Interviewer: What surface does this binder cover?

Designer: It covers a patch of phosphoglycerate mutase (2,3-diphosphoglycerate-dependent) from Enterobacteriaceae, where largely hydrophobic strands lie beside helices. The 65-residue minibinder meets it with two helices, loops and a strand. All structures and outcomes here are computed predictions, not measurements.

Interviewer: The target sequence is: MGKCPADAERSGGNPARSKPDKTVRNQCATTIIDGACTSVLNRAIHSLWLIMEALNQLWLPVDKSWRLNERHYGALQGMNKDEATQQIGQKIVYHWRRSYRGISPPLPDAPASLHREARYRHVSLTDLPGGESLEMTQRRLLPYWHHVIVLRVASGETMLLVSHANTLRALTMFIEQIDENKVPDLHVLTGIPVLYEMNEKRAITARYSLE

The starting binder is: MTRRSREVIEFMKRALRLVWRLAVAAAGGDADDWSDEERERRYRAWSPRFFARSPVQIFRNPNAR

Computed backbone of the complex, before any changes:
């Protein structure tokens, strides 16, 4: 495809025939999304694959990082939230689920168990979680934000991030400067992405919900 | 909003509508699902209903091309 995006002139005769009335697609541009990042958990990776297929950009470079994994729930891993509420109590479960600093009971063996998995073998044992508050999730997430996402966006890339609810709550709290006391009411929605604009000075200047 | 940001938004909306036709039930719900293991088990059992439920963010420099 040789034509420049700014010059998307018709190069054949302009057909009078009806094409589907799709929004004009820039046939000359392959840079609508320049790169993608996701966690090392299968469900997020698969969601990204479906999105890349729908974008017709399966060729996108993908960076996968454990730093984008969902918050580790420690001993509560695998419990249904309604079941946990009935067994433990609504107030305590709400605190663990929604607050910035609430931390679920740990699974002390989880870091060692994770470290034995191939996808984590290059991660220092002291970095792997055995139960996290949202604050702890944010702490391991932010190096990825600063050193991967911010730098690529500042260099001109449009970056697609597919991750998990609490990890994106932690990121959203940071980039929108949301007070800790408002974090329990911070919700991240499936199927409705958010576009952030970030300038060359690495400041967020706009937010658009893609409803 | 820049023209380029609008193009990204429209392109992503079209892509997500296609993904939603493949995934059935969880659109628009709160993505905070404490039972990640339950989601993982259902994902492994494979059901079109559980497709593509991870939340998404997009970041761009509005002054880039």
């Amino acid at each position: 495809m040789g034509k420049c995006p700014a010059d998307a002139e018709r190069s054949g005769g302009n057909p009078a025939r009806s094409k589907p009335d799709k929004t004009v697609r820039n046939q000359c541009a392959t840079t609508i999304i320049d790169g993608a990042c996701t966690s090392v958990l299968n469900r997020a990776i698969h969601s990204l694959w479906l999105i890349m297929e729908a974008l017709n950009q399966l060729w996108l470079p993908v960076d996968k990082s454990w730093r984008l994994n969902e918050r580790h729930y420690g001993a509560l891993q695998g419990m249904n939230k309604d079941e946990a509420t009935q067994q433990i109590g609504q107030k305590i479960v709400y605190h663990w689920r929604r607050s910035y600093r609430g931390i679920s009971p740990p699974l002390p063996d989880a870091p060692a168990s994770l470290h034995r998995e191939a996808r984590y073998r290059h991660v220092s044992l002291t970095d792997l979680p055995g139960g996290e508050s949202l604050e702890m999730t944010q702490r391991r997430l932010l190096p990825y934000w600063h050193h991967v996402i911010v730098l690529r966006v500042a260099s001109g890339e449009t970056m697609l991030l597919v991750s998990h609810a609490n990890t994106l709550r932690a990121l959203t709290m940071f980039i929108e400067q949301i007070d800790e006391n408002k974090v329990p009411d911070l919700h991240v929605l499936t199927g409705i992405p958010v576009l952030y604009e970030m300038n060359e000075k690495r400041a967020i200047t706009a937010r658009y919900s893609l409803e | 909003m820049t023209r380029r940001s609008r193009e990204v938004i429209e392109f992503m909306k079209r892509a997500l509508r296609l993904v939603w036709r493949l995934a059935v039930a969880a659109a628009g719900g709160d993505a905070d699902d404490w039972s990640d293991e339950e989601r993982e088990r259902r994902y492994r059992a494979w059901s079109p209903r559980f497709f593509a439920r991870s939340p998404v963010q997009i970041f761009r420099n509005p002054n880039a091309r």

Binder F51, in the second helix, rests against target H46 and L50. How does F51L change binding?

Designer: It leaves predicted binding about as is. The leucine finds no lasting partner, suggesting that the ring's contacts matter little here. Only improvements carry forward, so the starting design stays.

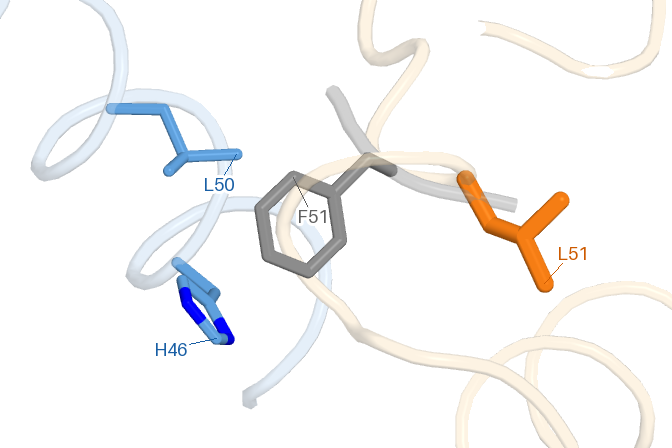
F51L near target H46 and L50, with the old side chain gray, the new one orange and target residues blue. Here and below, any dashes link polar atoms that lie close in one sampled model; the text goes by what most predictions agree on, which may be fewer bonds.

Interviewer: Binder loop residue S54 touches target A44 and hydrogen-bonds to S47. Does S54G make a weaker binder?

Designer: Yes, it is predicted to be weaker, with no reliable pose. Glycine removes the hydroxyl and may loosen the loop leading into the binder's strand.

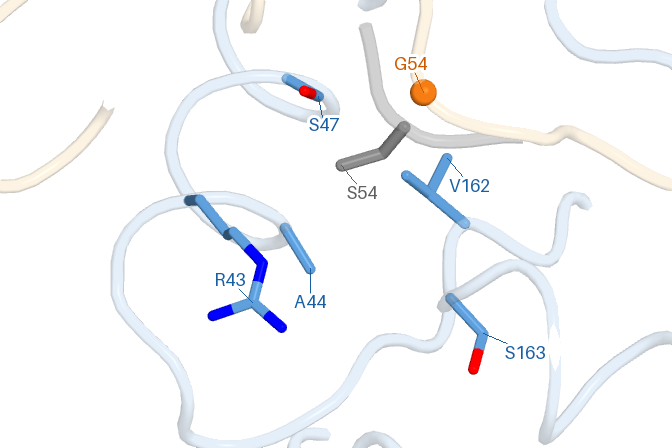
S54G among target R43, A44, S47 and S163.

Interviewer: In the first helix, binder R4 hydrogen-bonds to the backbone of target T31. How does R4Y alter the interaction?

Designer: The modelled interaction is diminished, and the binder's placement becomes uncertain. A rigid tyrosine ring probably cannot reproduce the flexible arginine's bond.

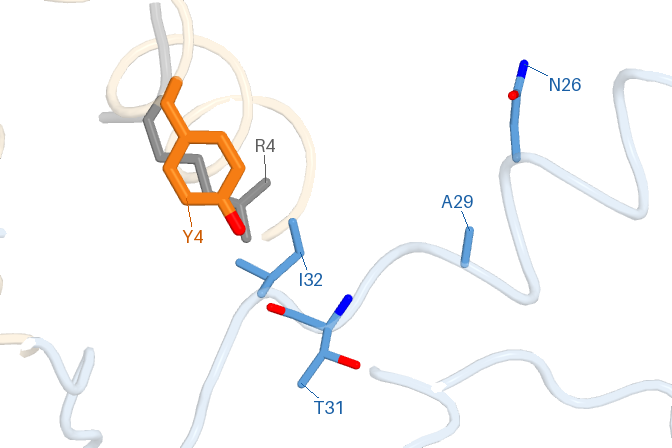
R4Y beside target T31 and I32.

Interviewer: Binder W34, in the middle loop, lies against target K81, A84, V93 and R97. Is W34F, combined with S54G at the serine beside target A44 and S47, beneficial, detrimental or neutral?

Designer: Detrimental in the prediction, with no dependable pose. S54G already hurts alone, so this round says little about W34F.

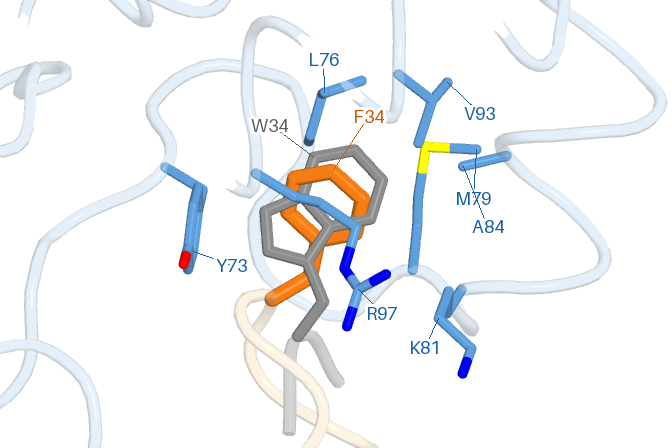
W34F among target K81, A84, V93 and R97.

Interviewer: Binder strand residue V56 touches target P193 and pairs with the backbone of V194. Would V56I be a step backward?

Designer: No, the prediction is more like standing still. Isoleucine keeps those contacts and reaches target I51, but the binder's first helix loses some packing, which may cancel the gain.

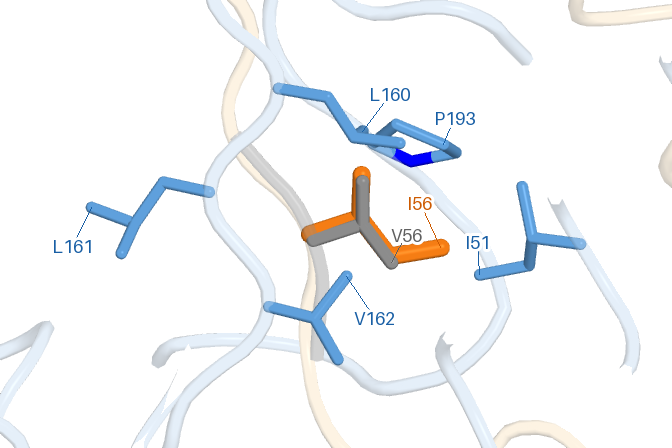
V56I near target I51, L160 and P193.

Interviewer: In the first helix, binder S5 hydrogen-bonds to target E197, and binder F11 contacts target I32 and L55. What do S5R and F11D do together?

Designer: They erode predicted binding, leaving no trustworthy pose. Aspartate's charge beside hydrophobic residues is a plausible cause, but neither mutation is isolated.

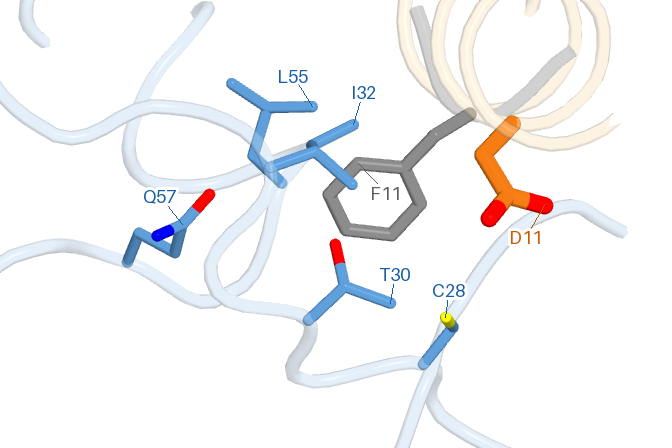
F11D beside target I32 and L55.

Interviewer: Binder D32, in the middle loop, forms salt bridges with target R97 and R98 and a hydrogen bond with N166. Does D32Q weaken binding?

Designer: Predicted binding is not weaker, just about equivalent. Glutamine holds no stable contact, and nearby backbone pairing with target T190 goes too, so this loop probably contributes little.

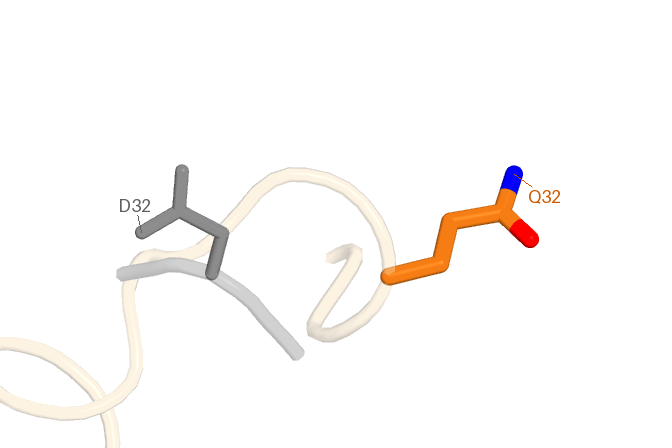
D32Q, with the old binder laid onto the new pose and no target residue close enough to draw.

Interviewer: Back at the binder ring against target I32 and L55, how does F11Y alter the interaction?

Designer: It leaves the computed interaction essentially unaltered. Tyrosine keeps target I32 but loses L55. One aromatic ring seems about as suitable as the other.

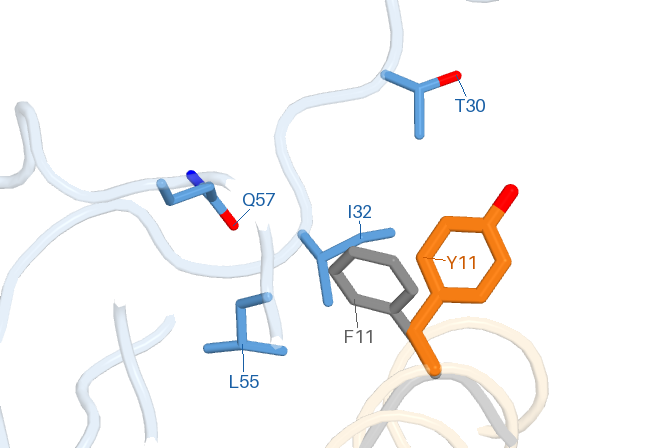
F11Y near target T30, I32 and L55.

Interviewer: Binder P62, in the tail, touches target E197. Which label fits P62V together with that same F11Y: beneficial, detrimental or neutral?

Designer: Neutral, as modelled. Valine adds contact with target M198 and N199, including a backbone bond to M198, while tyrosine bonds to the backbone of target L55. These extra contacts bring no clear benefit.

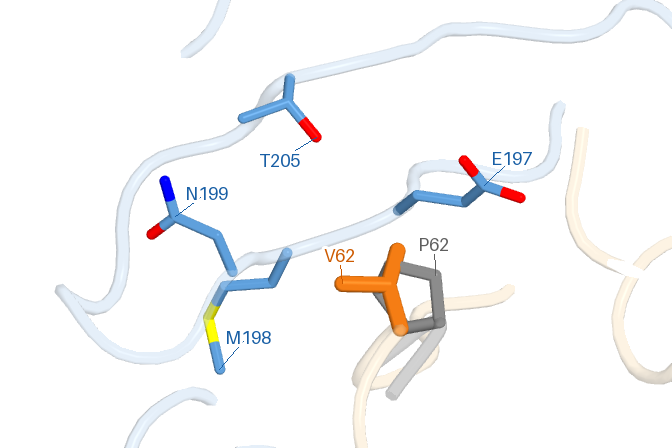
P62V beside target E197, M198 and N199.

Interviewer: Would F11A, removing the ring that meets target I32 and L55, be a step backward?

Designer: No, it is a predicted step forward and becomes the best design so far. Alanine still touches target I32, while binder M12 trades target I33 for I51. A small side chain may let the helix settle better.

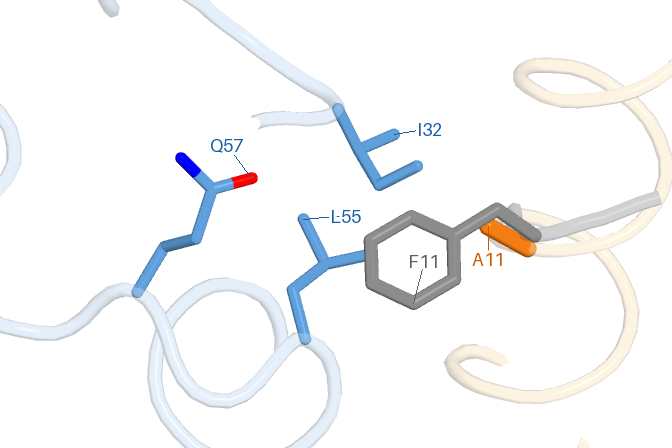
F11A near target I32, L55 and Q57.

Interviewer: With that alanine now against target I32, how does A11R change binding?

Designer: It erodes predicted binding, so alanine stays. Arginine bonds to the backbone of target Q27, T30 and L55, but binder V8 loses target T158. Accommodating a long, charged side chain may cost more than those bonds return.

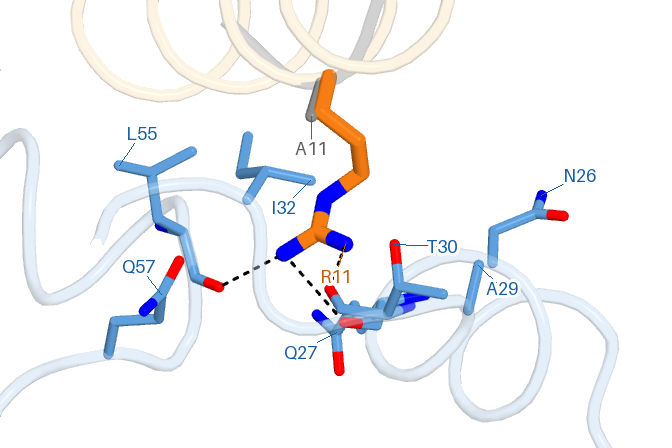
A11R among target Q27, T30, I32 and L55.

Interviewer: In the best design so far, binder S47 and F51, both in the second helix, have no persistent target contact. Do S47L and F51L together make a weaker binder?

Designer: Not weaker; it is predicted to be far stronger, and both mutations carry forward. Binder L51 nestles against target G191, I192 and P193, while binder L47 only grazes G191. Binder F50 also gains target I51, suggesting that the helix reseats on hydrophobic surface. F51L alone is neutral in the starting design, but neither mutation is isolated alongside F11A, so the credit belongs to the pair.

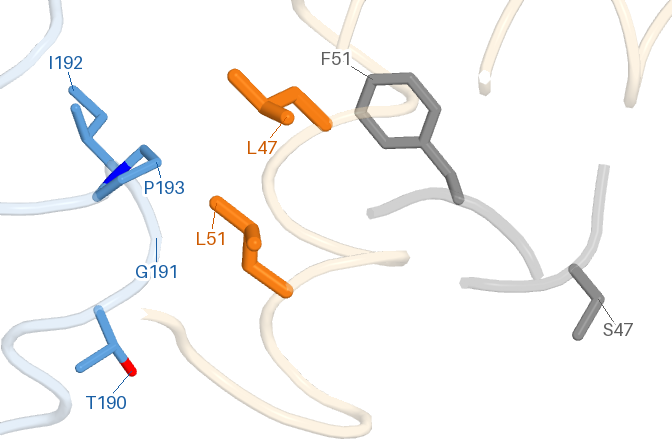
F51L and S47L near target G191, I192 and P193, with the old binder laid onto the new pose.

Interviewer: Binder S54 now touches target A44 and hydrogen-bonds to the backbone of target R43, A44 and S163. How does S54I alter the interaction?

Designer: The predicted interaction is diminished. Isoleucine touches target S47 but cannot make those bonds, and binder F50 loses packing. Since glycine also fares worse, the site seems to need a small hydrogen-bonding side chain.

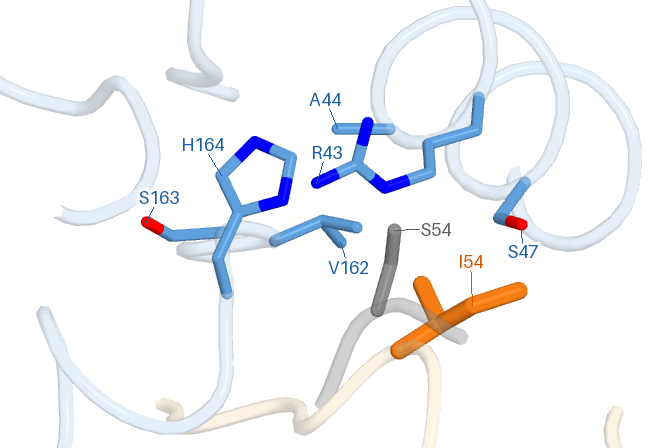
S54I among target R43, A44, S47 and S163.

Interviewer: Binder L16, in the first helix, contacts target I51 and P193, and binder F50, in the second, contacts target S47 and I51. Is L16I with F50Y beneficial, detrimental or neutral?

Designer: Detrimental, by prediction. Isoleucine merely brushes target P193, and tyrosine exchanges packing for a hydrogen bond to target S47. Poorer coverage of target I51 may explain it, though either mutation could be responsible.

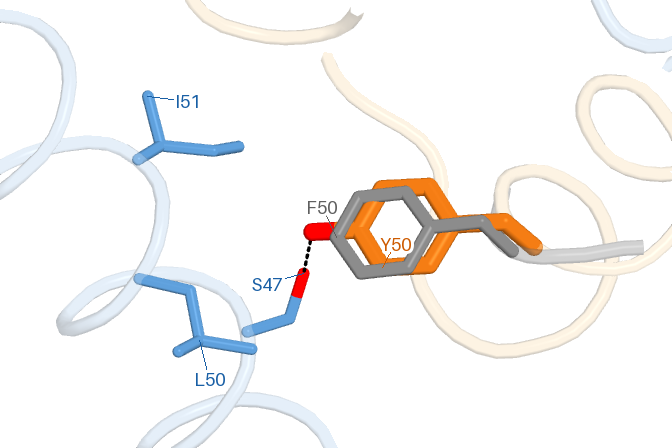
F50Y beside target S47, L50 and I51.

Interviewer: Binder strand residue I58 lies against target L195 and pairs with the backbone of V194 and Y196. Would I58W be a step backward?

Designer: Yes, modelled binding worsens. Tryptophan adds contacts with target L160, P193 and L210, but binder V56 loses its backbone bond, and binder V8 and M12 lose some packing. The large ring probably crowds its neighbours.

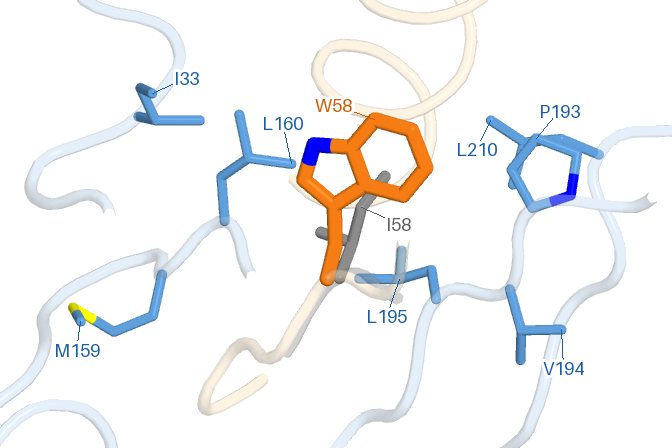
I58W among target L160, P193, L195 and L210.

Interviewer: In the first helix, binder M12 meets target I51, L160 and L210, and binder K13 also touches L210. How do M12E and K13S together change binding?

Designer: They erode predicted binding severely, and no convincing pose remains. Burying glutamate among hydrophobic residues is a likely cause, although the loss of lysine's packing cannot be separated from it.

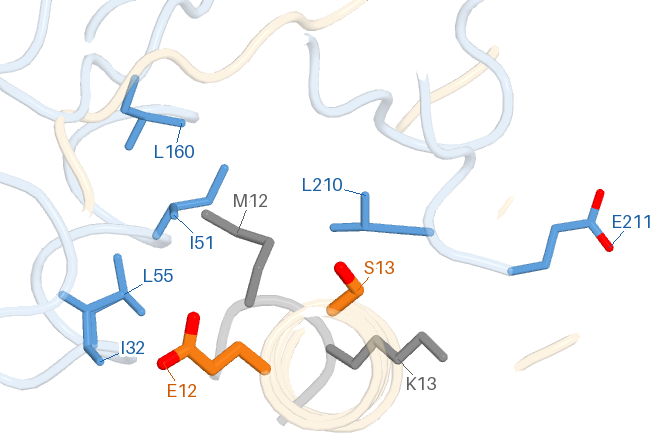
M12E and K13S near target I51, L160 and L210, with the variant laid onto the earlier design's pose.

Interviewer: Binder R53, ending the second helix, hydrogen-bonds through its backbone to target R43. Does R53Y make a weaker binder?

Designer: Yes, weaker binding is expected. Tyrosine leans on target R43, but that bond disappears, as does the one between binder V56 and target V194. The ring may shift the approach to the strand.

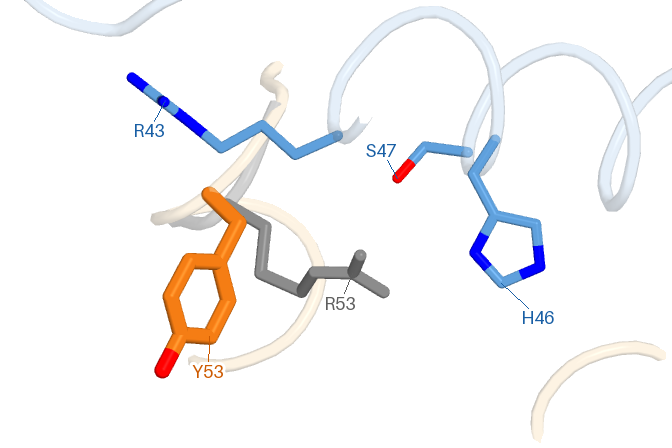
R53Y beside target R43, H46 and S47.

Interviewer: Which design is best overall?

Designer: The one carrying F11A, S47L and F51L, predicted to bind far better than the start, with a confidently modelled interface. Its sequence is: MTRRSREVIEAMKRALRLVWRLAVAAAGGDADDWSDEERERRYRAWLPRFLARSPVQIFRNPNAR

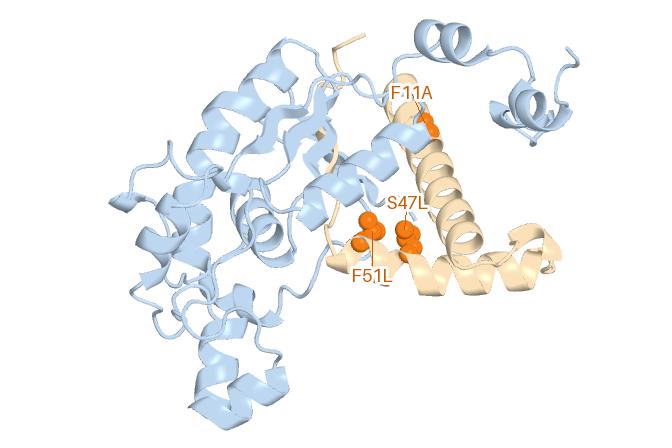
The final complex, with the target pale blue, the binder pale orange and side chains that differ from the start as orange spheres.

Interviewer: What does this target want from a binder?

Designer: The predictions favor a binder strand, V56 to R60, that pairs with the target's strands, with moderately sized I58 against target L195 and aromatic F59 reaching target W145 and I149. On the binder's first helix they favor hydrophobic V8, I9, M12 and L16, with a small alanine at 11. On the second they favor F50 against target I51 and the leucine pair at 47 and 51 by the target's G191 to P193 loop, followed by serine at 54 to bond with the target backbone. The binder's middle loop makes no steady contact in the final model.

They disfavor glycine or isoleucine at binder position 54, tyrosine at 4 or 53, tryptophan at 58, and probably charge at 11 or 12. Added contacts seem to help little when they disturb neighbouring packing or backbone pairing.